Target: oxidoreductase molybdopterin binding protein from Natronococcus.

Target sequence: MSVPPEPALERPIRLVGSRQRRLEGADLAALERTSREIEIVCATGDRFVERWRGVPIPSLLEVAEAPPETTHLLVDARDGLRACVPVETALEGLLAVAKGGRPLAEDGEYATRFVAPGVDGVRTVKGVARIETTALAPGVDPEDRERRGRSG

Starting minibinder: DRLRYYLKRFLRAAAKIFRRDGNYDEAEEVVEHLLKGFDDYDLDALERFYEAAAEIAEKNGDKDDAFKLRFYYNKFMYYLEEDRRRRRRR

In silico complex, binder last:
């Protein structure tokens, strides 16, 4: 059994909580990884289950020192897409680096993906650039904090 | 409302840790006690329950469960303090 080398990140991933951190490939490699079967529900309504391997979101929030008032995570893709996900849902998820035993980077499109049970497929962010804790006031629609990719 | 939601999340996180350790029946009894409070929570019991679960999670090396436990406990305490401030402002 061998552990794959550090993920091939094009740029560091930023974690933003009470503390700000930049995660390079070596930093991700130093964090424990786990595997978990997670169902993805696509916008089309199609469902598929894959075995994802990556860093649990709790581990990342520990690094960022997430404040207790956190209600949601803002997860940014490198292309500018931003998803706003309830923190309780995200805590069951991964910053995945592999799927089905294969590193995501081998497909050439992205090296990481945020995945979690109960998160719509459109919010399972590919090519993660940033994960930020946030506290939305009551009544704020989380979708108001989101962005589409390729905006500009 | 929010307080009860996060109390349940904390208790679920703790119960998972106790269940894995094989002490589920005792944990269930404590969970029932802690859920009785809607306005005046037994904070000493909550703290003892948290500390016992945290010790087990640390002993077993389960960092993920330890973080979730701590996160939900702190979140409950955060909203409890906020609720107490609101009551005093009246």
């Amino acid at each position: 059994m061998s552990v794959p080398p550090e993920p091939a990140l094009e740029r560091p991933i930023r974690l933003v909580g009470s503390r700000q951190r930049r995660l390079e490939g070596a930093d991700l490699a130093a964090l424990e990884r786990t595997s978990r079967e997670i169902e993805i529900v696509c916008a089309t309504g199609d469902r598929f289950v894959e075995r994802w391997r990556g860093v649990p979101i709790p581990s990342l929030l520990e690094v960022a020192e997430a404040p207790p008032e956190t209600t949601h995570l803002l997860v940014d893709a490198r292309d500018g897409l931003r998803a706003c996900v309830p923190v309780e849902t995200a805590l069951e998820g991964l910053l995945a680096v592999a799927k089905g035993g294969r590193p995501l980077a081998e497909d050439g499109e992205y090296a990481t993906r945020f995945v979690a049970p109960g998160v719509d497929g459109v919010r399972t962010v590919k090519g993660v650039a940033r994960i930020e804790t946030t506290a939305l006031a009551p009544g704020v629609d989380p979708e108001d904090r989101e962005r589409r990719g390729r905006s500009g | 409302d929010r307080l009860r939601y996060y109390l349940k999340r904390f208790l679920r996180a703790a119960a998972k840790i106790f269940r894995r350790d094989g002490n589920y029946d005792e944990a269930e009894e404590v969970v029932e006690h802690l859920l009785k409070g809607f306005d005046d929570y037994d904070l000493d019991a909550l703290e003892r329950f948290y500390e016992a679960a945290a010790e087990i999670a640390e002993k077993n090396g389960d960092k993920d469960d330890a973080f979730k436990l701590r996160f939900y406990y702190n979140k409950f305490m955060y909203y409890l303090e906020e609720d107490r401030r609101r009551r005093r402002r009246r």

All structures here are computed, and each outcome comes from comparing predicted interfaces rather than from measurement.

## Trial 1: Asp64 and Phe71

The swaps p.Asp64Glu + p.Phe71Ala both fall in binder helix 4, where Asp64 rests on target Pro58 and Phe71 lies against target Thr70, Val87 and Leu91. The pair is predicted to weaken binding greatly and is dropped. The variant cannot be placed reliably on the target. Removing a ring from a largely hydrophobic patch is the likelier cause, though neither swap is isolated.

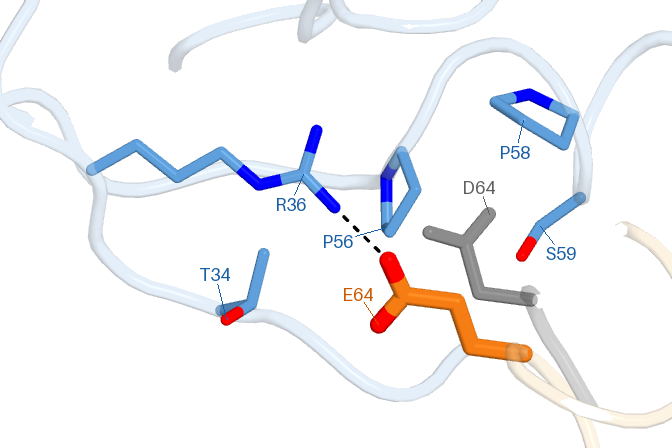
Binder p.Asp64Glu, with the old side chain gray, the new one orange, and target residues including Pro56, Pro58 and Ser59 blue. The close-ups each come from a single predicted structure, whose polar contacts are dashed; some don't hold up in repeat predictions, and the text doesn't count them.

## Trial 2: Tyr5 and Phe67

In p.Tyr5Arg + p.Phe67Glu, the binder gives up a helix 1 tyrosine touching target Glu88 and a helix 4 phenylalanine covering target Pro58, Leu61, Glu62 and Leu91. Binding is predicted to weaken, so the starting design stays. No dependable bound structure emerges. A carboxylate would plausibly fit poorly between leucines and beside another acid.

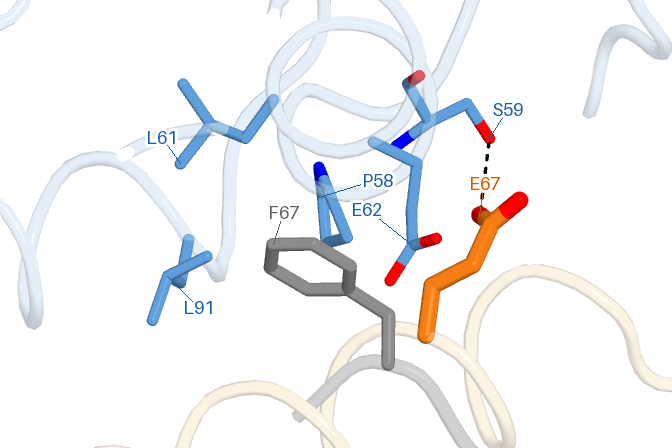
Binder p.Phe67Glu near target Pro58, Leu61, Glu62 and Leu91.

## Trial 3: Arg2 and Lys75

Next comes p.Arg2His + p.Lys75Phe. Binder Arg2, in helix 1, grazes target Pro138, while Lys75, in helix 4, hydrogen-bonds to the target backbone at Pro68 and Thr70. A large weakening of binding is predicted, and neither swap is kept. The binder's position becomes uncertain, perhaps because a bulky ring with no hydrogen-bond donor now faces the loop backbone.

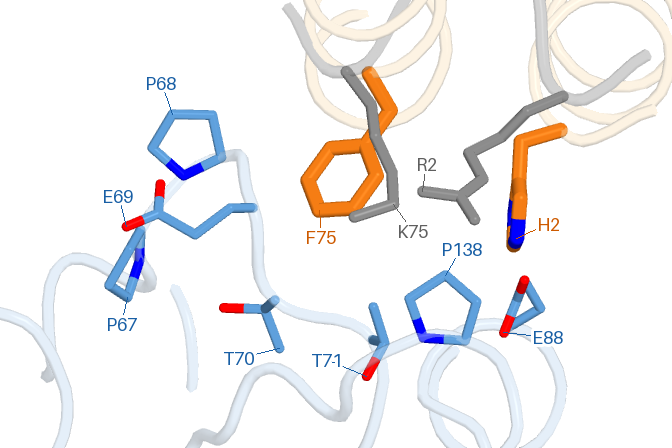
Binder p.Arg2His + p.Lys75Phe with target Pro68, Thr70 and Pro138.

## Trial 4: Asn74 and Tyr78

The helix 4 pair p.Asn74Tyr + p.Tyr78Phe replaces an asparagine that brushes target Pro68 and a tyrosine leaning on target Glu69. Predicted binding is about the same, and the swaps are not adopted. Both new residues repeat the old contacts, suggesting that the hydroxyl of binder Tyr78 adds little.

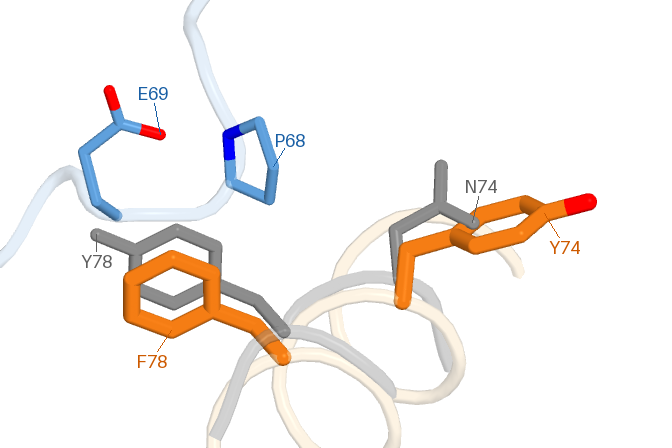
Binder p.Asn74Tyr + p.Tyr78Phe beside target Pro68 and Glu69.

## Trial 5: Tyr5

Here p.Tyr5Arg alone replaces the binder ring that touches target Glu88. It is predicted to strengthen binding greatly, and the variant becomes the best design so far. Arg5 holds no consistent target contact in this model. Elsewhere, binder Tyr79 settles against target Glu69 and hydrogen-bonds to its backbone, while binder Tyr6 loses its hydrogen bond to target Glu88. Added positive charge may suit this acidic surface, though direct contacts do not explain the gain. The result also points to p.Phe67Glu as the harmful swap in trial 2.

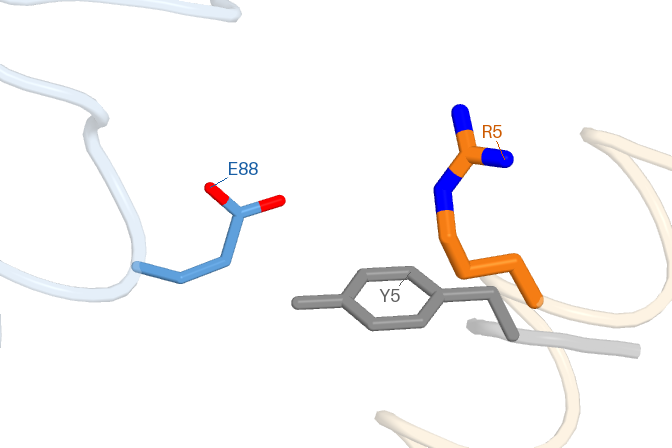
Binder p.Tyr5Arg with target Glu88.

## Trial 6: Asp64 and Arg70

The swaps p.Asp64Leu + p.Arg70Tyr remove two charges from helix 4. Binder Asp64 now sits on target Pro56 and Pro58, and Arg70 forms a salt bridge with target Glu62. Together they are predicted to weaken binding sharply and are discarded. Leu64 reaches only Pro58, and Tyr70 finds no lasting partner. Among other shifts, binder Tyr79 loses its backbone hydrogen bond and Tyr6 regains its bond to target Glu88. The broken salt bridge may contribute to the loss.

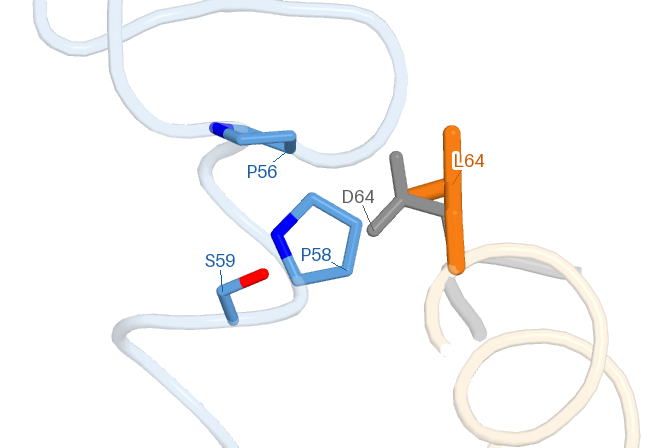
Binder p.Asp64Leu near target Pro56, Pro58 and Ser59.

## Trial 7: Asp64

The single swap p.Asp64Phe puts a ring where the binder's aspartate meets target Pro56 and Pro58. Predicted binding is much weaker, so aspartate stays. Phe64 keeps both prolines and adds target Thr34 and Arg36, but binder Lys68 leaves target Pro58 and binder Phe71 leaves target Thr70. The extra bulk may nudge the helix out of its seat, costing more than the new contacts return.

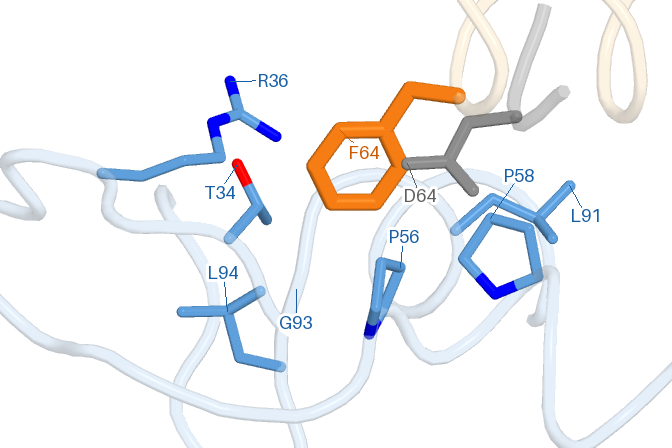
Binder p.Asp64Phe among target Thr34, Arg36, Pro56 and Pro58.

## Trial 8: Arg70

With p.Arg70Ala, the binder side chain that pairs with target Glu62 is cut to a methyl group. This is predicted to weaken binding greatly and is not kept. Ala70 makes no regular contact, and binder Tyr79 comes away from target Glu69, although binder Asp64 gains a hydrogen bond to target Ser59. The charge pair probably helps hold helix 4 in place.

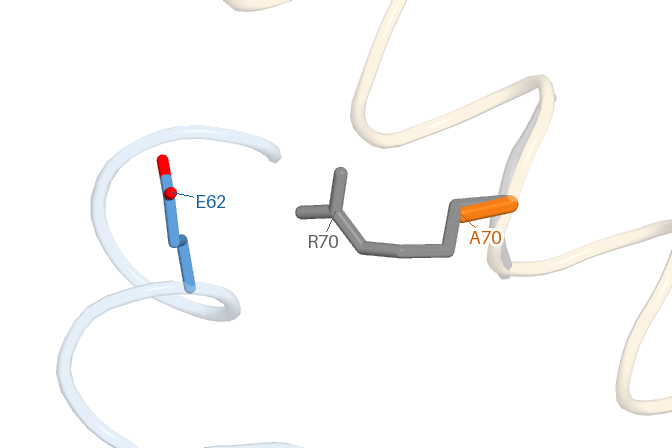
Binder p.Arg70Ala with target Glu62.

## Trial 9: Asn74 and Lys75

Before p.Asn74Asp + p.Lys75Ser, binder Asn74 skims target Pro68, while Lys75 lies on that proline and hydrogen-bonds to the target backbone at Pro68 and Thr70. The pair is predicted to strengthen binding and joins Arg5 in the best design so far. Asp74 remains peripheral, Ser75 keeps only the bond to Pro68, and binder Asp64 gains one to target Ser59. A short donor may let the helix sit more comfortably against the loop, but neither swap can be credited alone.

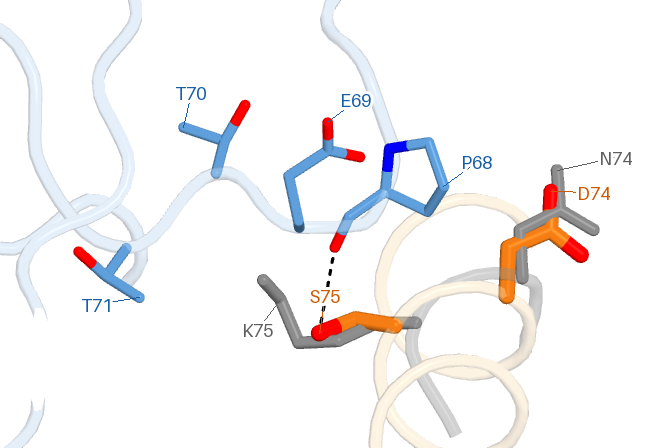
Binder p.Asn74Asp + p.Lys75Ser beside target Pro68, Glu69 and Thr70.

## Trial 10: Asp64

The swap p.Asp64Val replaces a binder residue that touches target Pro56 and Pro58 and now hydrogen-bonds to target Ser59. Binding is predicted to be essentially unchanged, and Asp64 is retained. Valine keeps both proline contacts without the hydrogen bond, so compact size seems to matter more here than polarity.

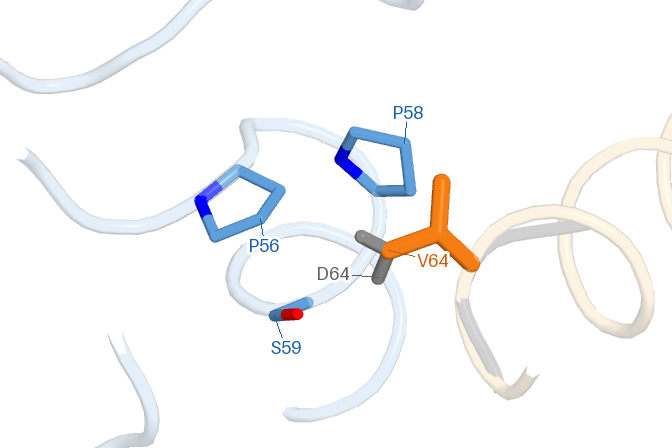
Binder p.Asp64Val with target Pro56, Pro58 and Ser59.

## Trial 11: Arg2 and Arg70

Two binder arginines change in p.Arg2Leu + p.Arg70Lys. Arg2 lightly touches target Thr71, Leu136 and Pro138, and Arg70 by now only grazes target Glu62. The prediction is weaker binding, so both arginines stay. Leu2 nestles against Thr71 and Pro138, Lys70 has no stable contact, and binder Tyr6 gains a hydrogen bond to the backbone of target Thr70. The lost charge at position 2 or lysine's shorter reach could be responsible.

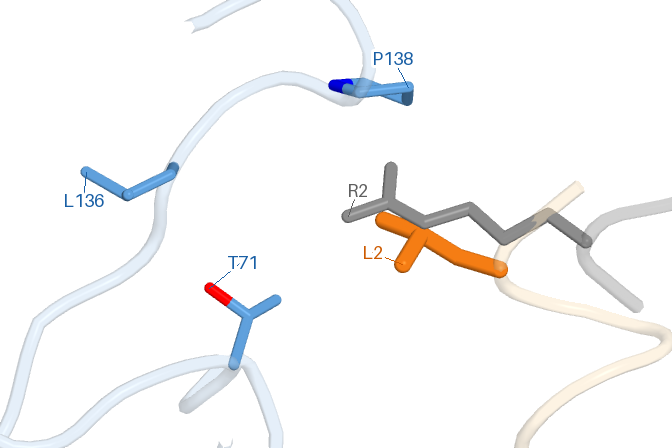
Binder p.Arg2Leu near target Thr71, Leu136 and Pro138.

## Trial 12: Asp64 and Tyr79

In p.Asp64Val + p.Tyr79Phe, the swap beside target Pro56, Pro58 and Ser59 returns with one at binder Tyr79, a helix 4 residue that lies on target Glu69 and bonds to its backbone. Predicted binding holds about level, and the best design so far stands. Both new side chains keep their packing but lack the hydrogen bonds, and binder Phe67 loses target Leu91. Those two bonds appear dispensable.

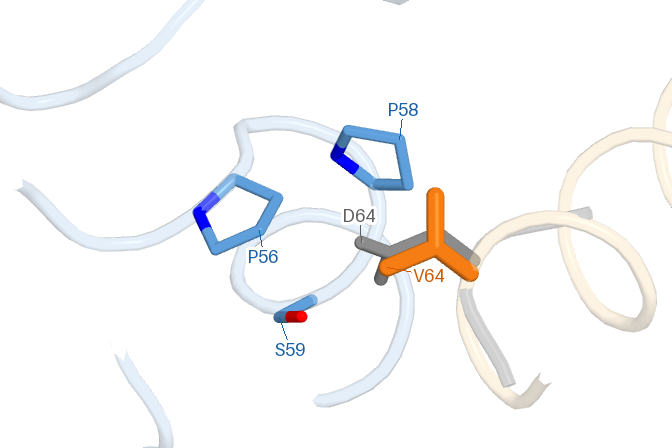
Binder p.Asp64Val beside target Pro56, Pro58 and Ser59.

## Trial 13: Phe67 and Lys68

The pair p.Phe67Thr + p.Lys68Ser shortens two helix 4 neighbors. Binder Phe67 covers target Pro58, Leu61, Glu62 and Leu91, while Lys68 runs along target Pro58 and Leu91 and forms a salt bridge with target Glu92. Binding is predicted to weaken severely, and the variant is set aside. It has no trustworthy placement, probably because small polar residues replace neither the hydrophobic cover nor the charge pair.

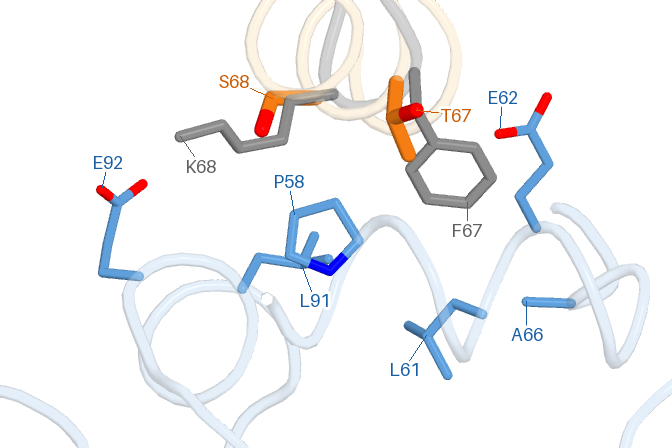
Binder p.Phe67Thr + p.Lys68Ser, overlaid on the earlier design's pose, with target Pro58, Leu61, Leu91 and Glu92.

## Trial 14: Tyr6 and Phe71

The swaps p.Tyr6Ser + p.Phe71Tyr alter binder Tyr6, in helix 1, which just reaches target Thr71, and Phe71, seated among target Pro68, Thr70, Val87 and Leu91. They are predicted to weaken binding greatly and are dropped. Ser6 has no persistent contact. Tyr71 leaves Val87 and Leu91 to lie along target Ala66, Pro67 and Pro68, hydrogen-bonding to Thr70 and the Pro67 backbone. The hydroxyl's need for polar partners may draw the ring off the hydrophobic patch, though Ser6 could share the blame.

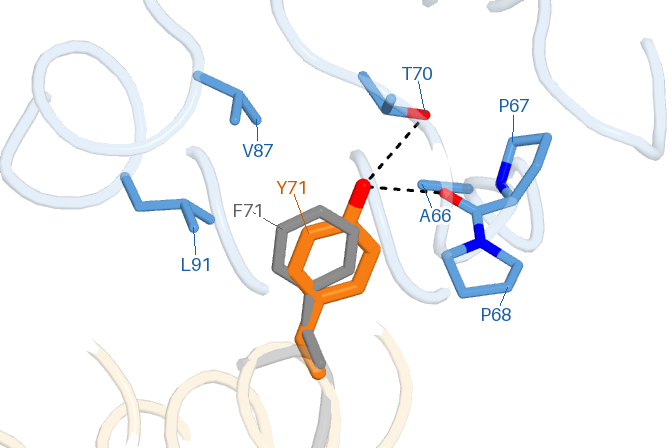
Binder p.Phe71Tyr among target Pro67, Thr70, Val87 and Leu91.

## Trial 15: Phe71 and Tyr78

With p.Phe71Trp + p.Tyr78His, the binder ring on target Pro68, Thr70, Val87 and Leu91 grows, and the one on target Pro68 and Glu69 shrinks. Much weaker binding is predicted, so neither swap carries forward. His78 preserves the old contacts. Trp71 hydrogen-bonds to the target backbone at Ala66 and Pro67, but both it and binder Phe67 lose target Leu91. As in trial 14, new hydrogen bonds seem a poor trade for hydrophobic fit.

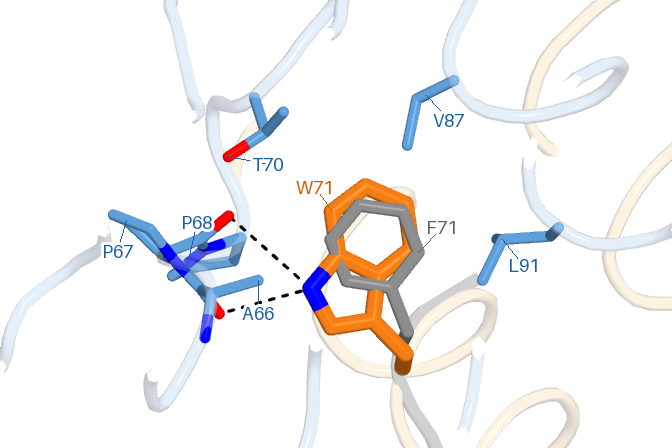
Binder p.Phe71Trp among target Ala66, Pro67, Val87 and Leu91.

## Trial 16: Arg2 and Arg5

The swaps p.Arg2Ala + p.Arg5Met remove two charges from helix 1. Binder Arg2 brushes target Thr71, Leu136 and Pro138, and in the best design so far Arg5 forms a salt bridge with target Glu88. The pair is predicted to weaken binding and is rejected. Neither replacement keeps a regular target contact, consistent with lost attraction to an acidic surface.

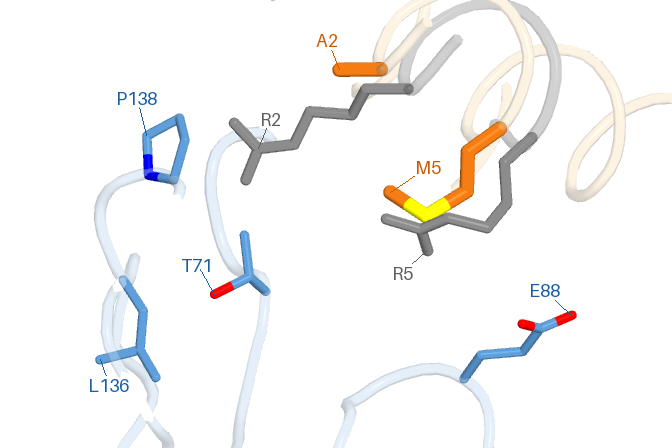
Binder p.Arg2Ala + p.Arg5Met with target Thr71, Glu88, Leu136 and Pro138.

## The resulting design

The overall best carries p.Tyr5Arg + p.Asn74Asp + p.Lys75Ser. Its interface is modelled with confidence, and it is predicted to bind much more strongly than the starting design.

Final sequence: DRLRRYLKRFLRAAAKIFRRDGNYDEAEEVVEHLLKGFDDYDLDALERFYEAAAEIAEKNGDKDDAFKLRFYYDSFMYYLEEDRRRRRRR

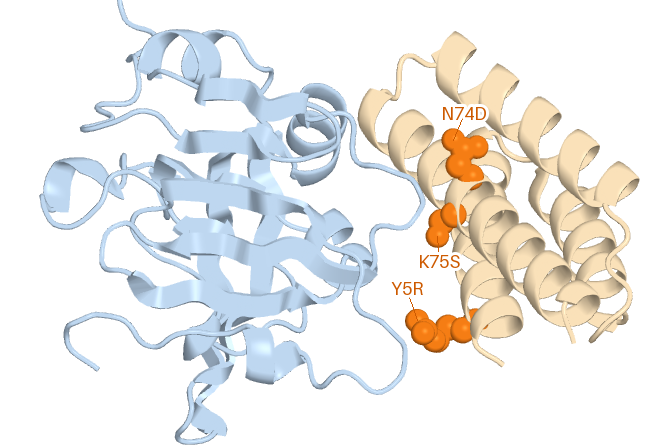
The whole final complex, with the target pale blue, the binder pale orange and the side chains that differ from the start as orange spheres.

## What the predictions favor

The predictions favor a helix with a hydrophobic center and positive charges around it. Binder Phe67 and Phe71 cover the target patch formed by Pro58, Leu61, Val87 and Leu91. Every variant replacing either does worse, although each also carries a second swap. Around them, binder Arg5 and Arg9 pair with target Glu88, binder Lys68 pairs with target Glu92, and arginine is preferred at binder position 70, near target Glu62.

Along the target loop at Pro68 and Glu69, the favored binder has a small hydrogen-bond donor, Ser75, together with Asp74, and aromatic rings at 78 and 79 whose hydroxyls appear optional. Binder position 64 suits a compact residue such as aspartate or valine. The predictions argue against a large ring at 64, an acid at 67, stripping the flanking positive charges, and trading the hydrophobic contacts of Phe71 for hydrogen bonds.